# Design review: a minibinder against an outer membrane protein chaperone

The starting design is a 63-residue minibinder that lays its first and third helices against a helical surface of its target, an outer membrane protein chaperone. Every verdict on binding here comes from a prediction, and the structures are likewise computed rather than measured.

Target sequence: MKRHACWLIAAVLLSASAWAADMKIGFVDTDRILRESAPAQRAGKKLEKEFESRRQELQRLSAQGKNLQAQMDKPGVSENDRKAKERDLIRLNQDFQRMQRELNEDLNARRNEELAGIQERVNSAIQQIASGEKYDLILQEAAWRNPRIDITDKVLRLLSDK

Starting design: FFELYSRLEDAFEESLDEGATASEAAAILQELVDEAGSSPEAENMRQFHYNMFLIKRVRRRGQ

Structure prediction before any mutation:
């Protein structure tokens, strides 16, 4: 009776251990992927190329405006010359402020578009790794994680082929 | 306006050359806007330079 009961309890405990499935958990540092991945670097190059000429035009207008101000402030400039340069400066400032606002709005919109595309590719890469390696859960945020479960480098390598 | 833009450009380029963090660059750009006086135009300039810093920092780190 007592020997058989001890065996049954031991058998139940062993069965419980066999049914306590280990979860395979991964961690992904999404911020690091958005800064370091090949798609992120390509998007950064693309955005820089798209906006560099407009940034240089703003620099040119800014330099022109500073030059007009300096010319207006020189001793001996005629009142007619000063008034003409003042009118040019007002127009230049209006054009500069409009261009700067439009450029900032366009850059924000384009950055958001590129980020959304990168996030989609990151999600796809995570799903591919999770499926292929039988992960049960992939975390994106944790107060702490063991580096052993961190698959960020694996995701970065998978994205570098794209 | 033009003077603020020139100072933001200088700070932006210096932050890139020094390898400043995003937080450090943001603080430097914000200080210049605060010194010049807040306005929608100054805030637009600050945002633009910060976004360009983020873009160029990603590319430089990828090299």
């Amino acid at each position: 009776m007592k020997r058989h009961a001890c065996w049954l309890i031991a058998a139940v405990l062993l069965s419980a251990s066999a049914w306590a499935a280990d979860m395979k958990i991964g961690f992904v540092d999404t911020d690091r992927i958005l800064r370091e991945s090949a798609p992120a670097q390509r998007a950064g190059k693309k955005l820089e190329k798209e906006f560099e000429s407009r940034r240089q035009e703003l620099q040119r207008l800014s330099a022109q405006g500073k030059n007009l101000q300096a010319q207006m402030d020189k001793p001996g400039v005629s009142e007619n010359d000063r008034k003409a340069k003042e009118r040019d400066l007002i127009r230049l400032n209006q054009d500069f402020q409009r261009m700067q606002r439009e450029l900032n709005e366009d850059l924000n919109a384009r950055r958001n578009e590129e980020l959304a595309g990168i996030q989609e590719r990151v999600n796809s890469a995570i799903q591919q790794i999770a499926s292929g390696e039988k992960y049960d859960l992939i975390l994106q945020e944790a107060a702490w994680r063991n580096p052993r479960i961190d698959i960020t480098d694996k995701v970065l390598r998978l994205l570098s082929d794209k | 306006f033009f003077e603020l833009y020139s100072r933001l450009e200088d700070a932006f380029e210096e932050s890139l050359d020094e390898g400043a963090t995003a937080s450090e660059a943001a603080a430097i750009l914000q200080e210049l806007v605060d010194e010049a006086g807040s306005s929608p135009e100054a805030e637009n300039m600050r945002q633009f330079h910060y976004n360009m810093f983020l873009i160029k920092r990603v590319r430089r780190r990828g090299q």

On binder helix 1, Phe2 nestles among target residues including Leu89, Leu92 and Phe96, while nearby glutamates pair with target Lys66 and Arg55. Along helix 3, binder Met45 rests on target Phe96, binder Phe48 and Met52 lie between target Arg55 and Leu107, and binder Ile55 and Val58 extend the interface toward target Gly44 and Arg35. Edits always refer to the binder, and the starting design is the first lead.

## 1. Phe48Glu + Val58Thr

Phe48Glu + Val58Thr comes out far behind the starting design in the prediction. The original phenylalanine touches target Leu103 and Leu107, and the valine meets target Arg35 and Gln41. Both positions become more polar, but the candidate cannot be placed reliably, and this pair alone cannot show which edit is responsible.

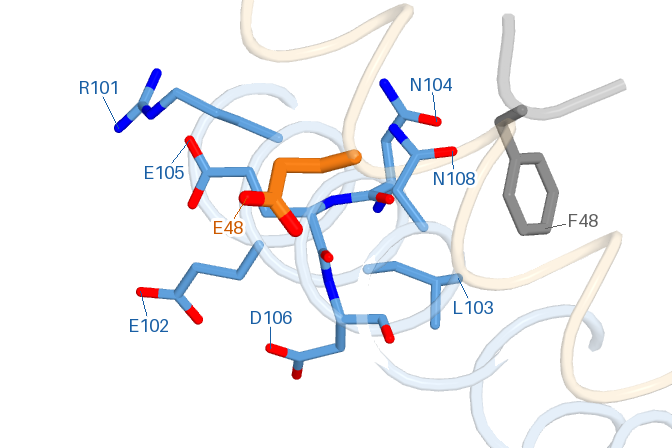
Phe48Glu, overlaid on the earlier pose, with the old side chain gray, the new one orange and target residues including Leu103 and Asn104 blue. Dashes in these pictures mark polar contacts in a single prediction; some don't hold up in repeat predictions, and the text doesn't count them.

## 2. Phe48Glu

Phe48Glu alone is predicted to stabilize the complex and becomes the current lead. The glutamate gives up packing against target Leu107 but forms a salt bridge with target Arg55 and a hydrogen bond to Gln100. These apparently outweigh losses elsewhere, including binder Glu13's bridge to the same arginine. The comparison also implicates Val58Thr in the first candidate's setback.

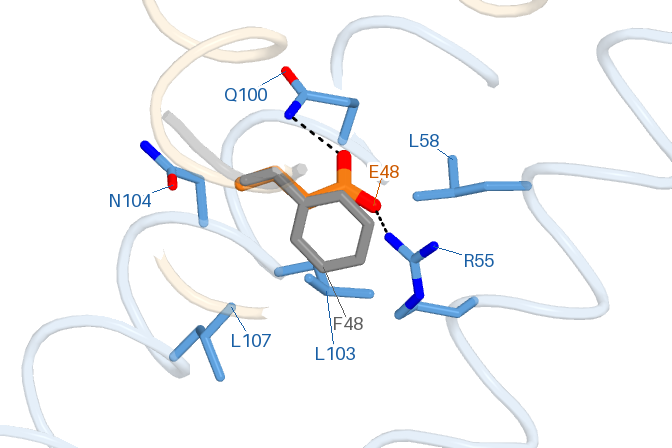
Phe48Glu among target Arg55, Gln100, Leu103 and Asn104.

## 3. Asn44Asp + Glu48Tyr

The prediction puts Asn44Asp + Glu48Tyr far behind the current lead. Tyrosine reaches target Leu58 but forfeits the salt bridge to Arg55, while binder position 44 shifts its backbone hydrogen bond from target Gln100 to Asn104. Binder Glu3 also loses its pairing with target Lys66. The cost cannot be divided between the edits here.

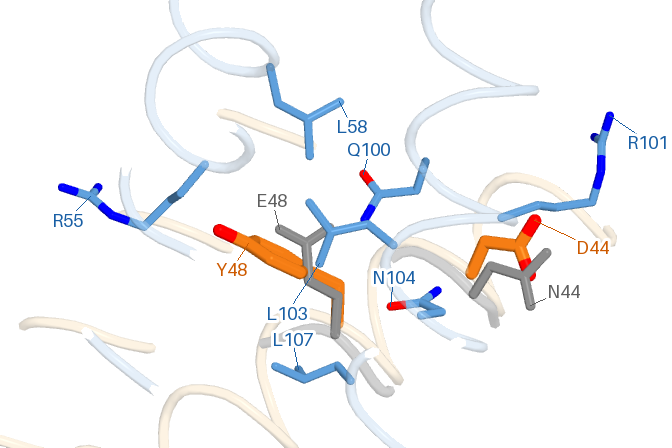
Asn44Asp + Glu48Tyr beside target Arg55, Leu58, Gln100 and Asn104.

## 4. Arg61Glu

Arg61Glu comes out about level in the prediction and is not kept. A positive charge close to target Arg35 gives way to a salt bridge with it. That looks favorable, and the contacts do not explain the lack of benefit.

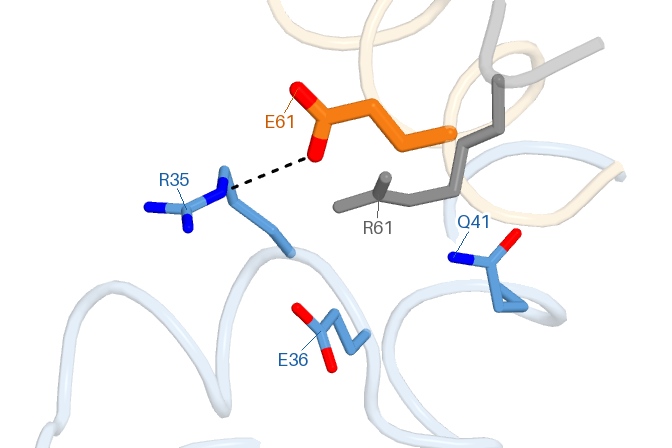
Arg61Glu near target Arg35, Glu36 and Gln41.

## 5. Arg59Val

With Arg59Val, the design comes out ahead in the prediction and becomes the current lead. Arginine's salt bridge with target Glu48 is exchanged for packing against target Gly44 and Lys45. Glycine leaves a shallow hollow on a helix, which a compact nonpolar group may suit better than a long, flexible, charged one.

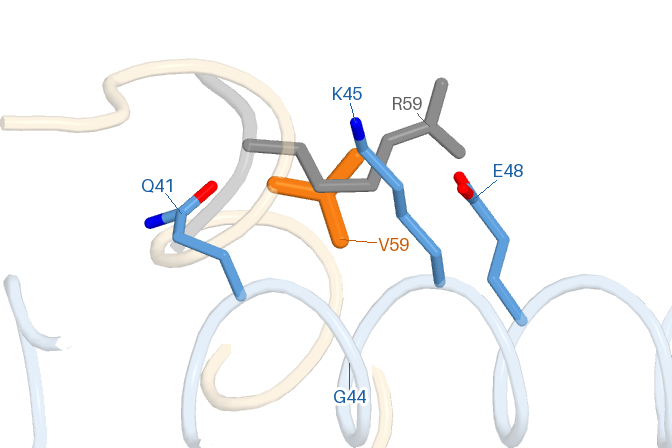
Arg59Val facing target Gly44, Lys45 and Glu48.

## 6. Ile55Arg

Ile55Arg is predicted to destabilize the complex severely, so the lead stands. The isoleucine fits against target Gly44, Leu47 and Glu48, whereas the arginine version has no dependable placement. A long, charged side chain is probably hard to accommodate in this closely packed spot, even with a target glutamate nearby.

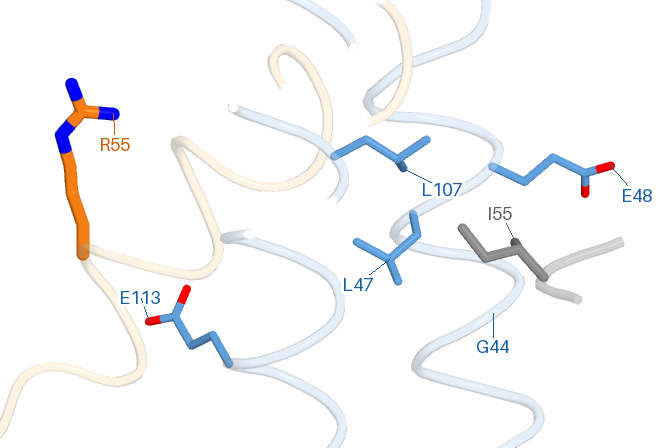
Ile55Arg superimposed on the earlier pose, near target Gly44, Leu47, Glu48 and Leu107.

## 7. Phe1Met + Arg61Glu

Phe1Met + Arg61Glu moves ahead in the prediction, and both edits enter the current lead. Binder position 1 switches from target Gln97 to Phe96, a natural partner for flexible, nonpolar methionine. At the other end, binder Glu61 pairs with target Arg35, and binder Gly62 gains a backbone hydrogen bond to target Gln41. Arg61Glu was neutral on an earlier lead, which hints at a role for methionine, but Phe1Met is not isolated.

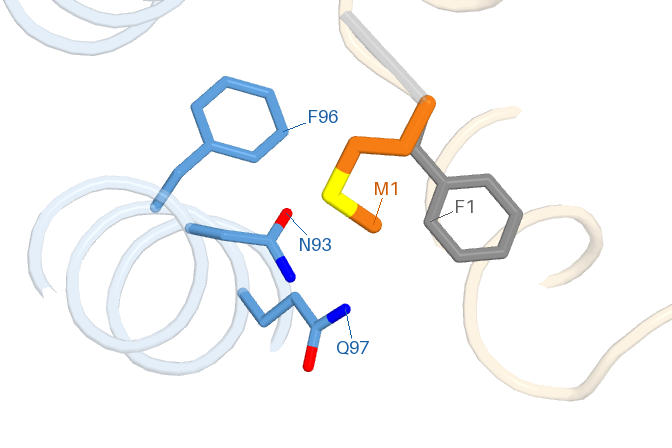
Phe1Met beside target Asn93, Phe96 and Gln97.

## 8. Met45Ala

Met45Ala falls far behind the current lead in the prediction. Methionine spans target Phe96 and Gln100, and without it no trustworthy arrangement emerges. Alanine is presumably too short to cover the aromatic ring.

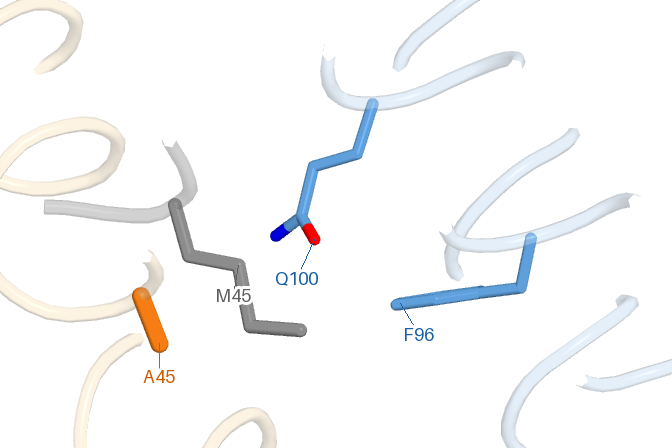
Met45Ala opposite target Phe96 and Gln100.

## 9. Gln47Ser

A large destabilization is predicted for Gln47Ser, which is dropped. Glutamine makes a hydrogen bond to target Asn104. Serine is also polar but may lack the reach, although this candidate's structure is too uncertain to confirm that.

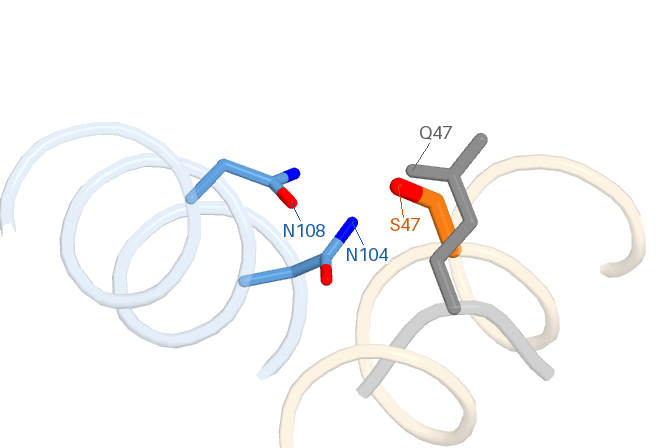
Gln47Ser laid over the earlier pose, with target Asn104 and Asn108.

## 10. Glu48Tyr + Val58Ala

Glu48Tyr + Val58Ala comes out behind the current lead in the prediction. Tyrosine lies against target Leu103, Asn104 and Leu107 but lacks glutamate's polar links to Arg55 and Gln100. Alanine only grazes target Arg35 and Gln41, where valine packs against both and Ala40. Either loss could contribute.

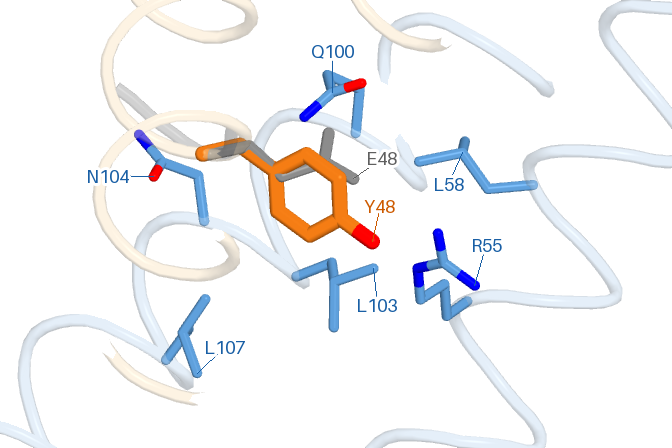
Glu48Tyr among target Arg55, Leu103, Asn104 and Leu107.

## 11. Glu41Asp

Glu41Asp is predicted to destabilize the complex greatly and is set aside. The glutamate leans on target Gln97, while the aspartate version finds no convincing position on the target. With charge unchanged, shorter reach or aspartate's lower helix propensity may matter, but so modest a contact does not explain the size of the drop.

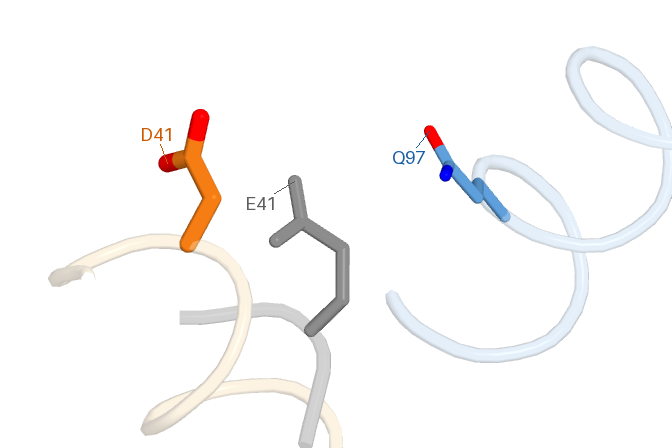
Glu41Asp mapped onto the earlier pose beside target Gln97.

## 12. Ile55Val

Ile55Val leaves predicted stability about unchanged, and the lead keeps isoleucine. Both side chains touch target Gly44, Leu47, Glu48 and Arg111. Elsewhere, binder Phe12 picks up target Arg55, and binder Asn51 loses its hydrogen bond to target Asn108. Set beside the arginine result, this suggests that branched, nonpolar character matters more here than exact size.

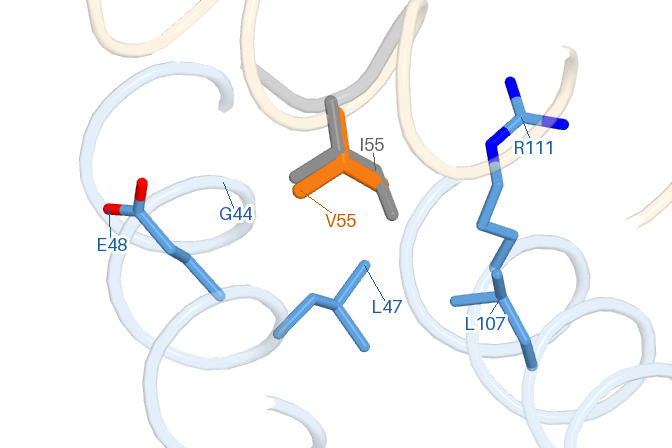
Ile55Val with target Gly44, Leu47, Glu48 and Arg111.

## 13. Glu41Leu + Val58Leu

In the prediction, Glu41Leu + Val58Leu lands far behind the current lead. The replaced residues meet target Gln97 and the target patch of Arg35, Ala40 and Gln41, respectively, and no reliable model shows what the leucines do. Both positions already appear sensitive, so neither edit can take sole blame.

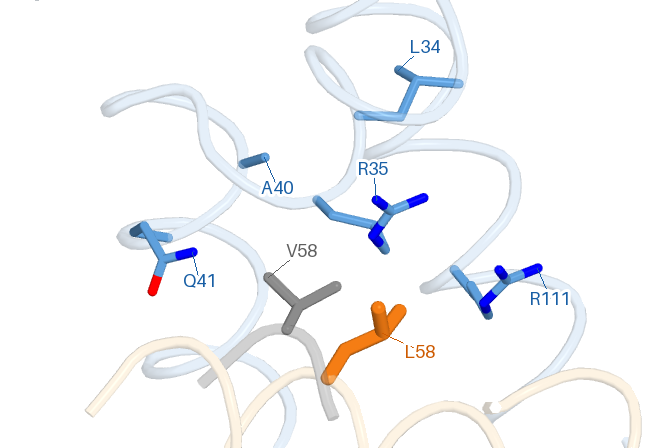
Val58Leu overlaid on the earlier pose, near target Leu34, Arg35, Ala40 and Gln41.

## 14. Met1Gln

Met1Gln roughly ties the current lead in the prediction and is not carried forward. Glutamine keeps the contact with target Phe96 and adds hydrogen bonds to target Asn93 and Gln97, while binder Gly62 loses its bond to target Gln41. This terminus seems to accept a flexible side chain, whether polar or not.

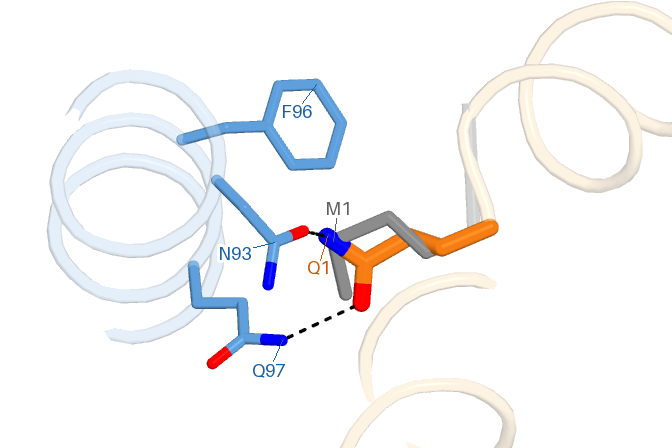
Met1Gln next to target Asn93, Phe96 and Gln97.

## 15. Asn51Ile + Leu54Asp

Little change is predicted for Asn51Ile + Leu54Asp, so the lead stays. Isoleucine preserves the packing against target Leu107 and Arg111 without asparagine's hydrogen bond to Asn108. Binder Leu54 only brushes target Arg111, and aspartate makes no lasting contact. Both positions look tolerant, unless the edits offset each other.

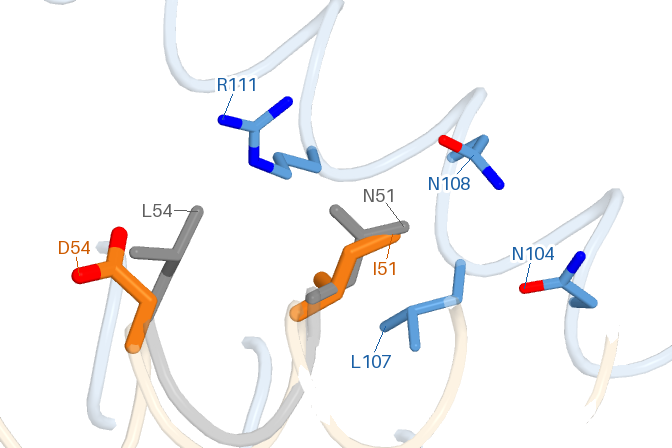
Asn51Ile + Leu54Asp near target Leu107, Asn108 and Arg111.

## 16. Glu48Tyr

On its own, Glu48Tyr is predicted to destabilize the complex and is not kept. The ring packs broadly, reaching target Leu58 and Leu107, but the salt bridge to target Arg55 disappears, as does binder Phe2's backbone hydrogen bond to target Ser62. Since phenylalanine and tyrosine both trail glutamate, charge pairing appears to be worth more here than aromatic bulk.

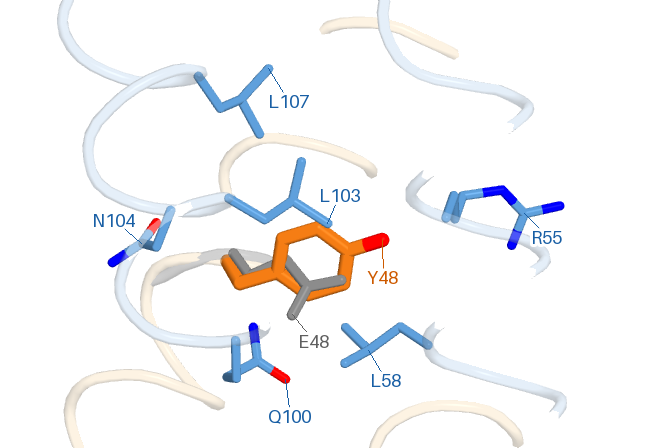
Glu48Tyr surrounded by target Arg55, Leu58, Gln100, Leu103 and Leu107.

## What this target wants from a binder

The best design overall carries Phe1Met + Phe48Glu + Arg59Val + Arg61Glu and comes out far ahead of the start in the prediction.

Final design: MFELYSRLEDAFEESLDEGATASEAAAILQELVDEAGSSPEAENMRQEHYNMFLIKRVVREGQ

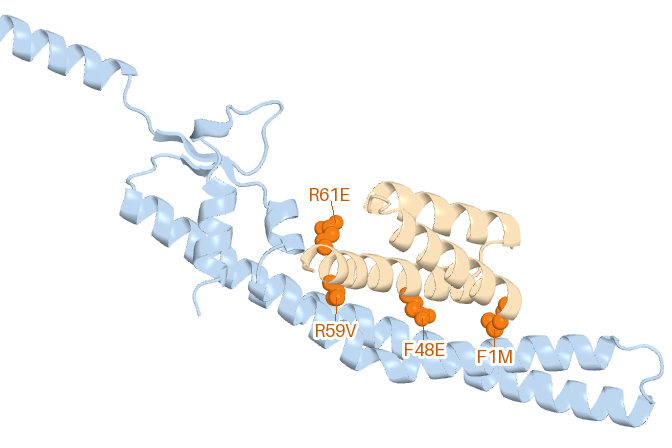
The whole final complex, with the target pale blue, the binder pale orange and side chains that differ from the start as orange spheres.

The predictions favor a third helix that combines close nonpolar packing with well-placed polar groups. For packing, that means binder Met45 on target Phe96, isoleucine or valine at binder position 55, and valines at 58 and 59 along the target stretch from Arg35 to Lys45. For the polar groups, it means binder Glu48 facing target Arg55, binder Gln47 reaching target Asn104, and binder Glu41 beside target Gln97.

On helix 1, binder Phe2 and Tyr5 supply aromatic packing and Glu3 and Glu9 supply salt bridges in the model, though no candidate tests them. Binder positions 1, 51, 54 and 61 appear to allow more freedom.

The predictions weigh against shortening binder residues 41, 45 or 47, an aromatic ring at 48, arginine at 55 or 59, and threonine at 58, where every candidate that replaces the valine falls behind.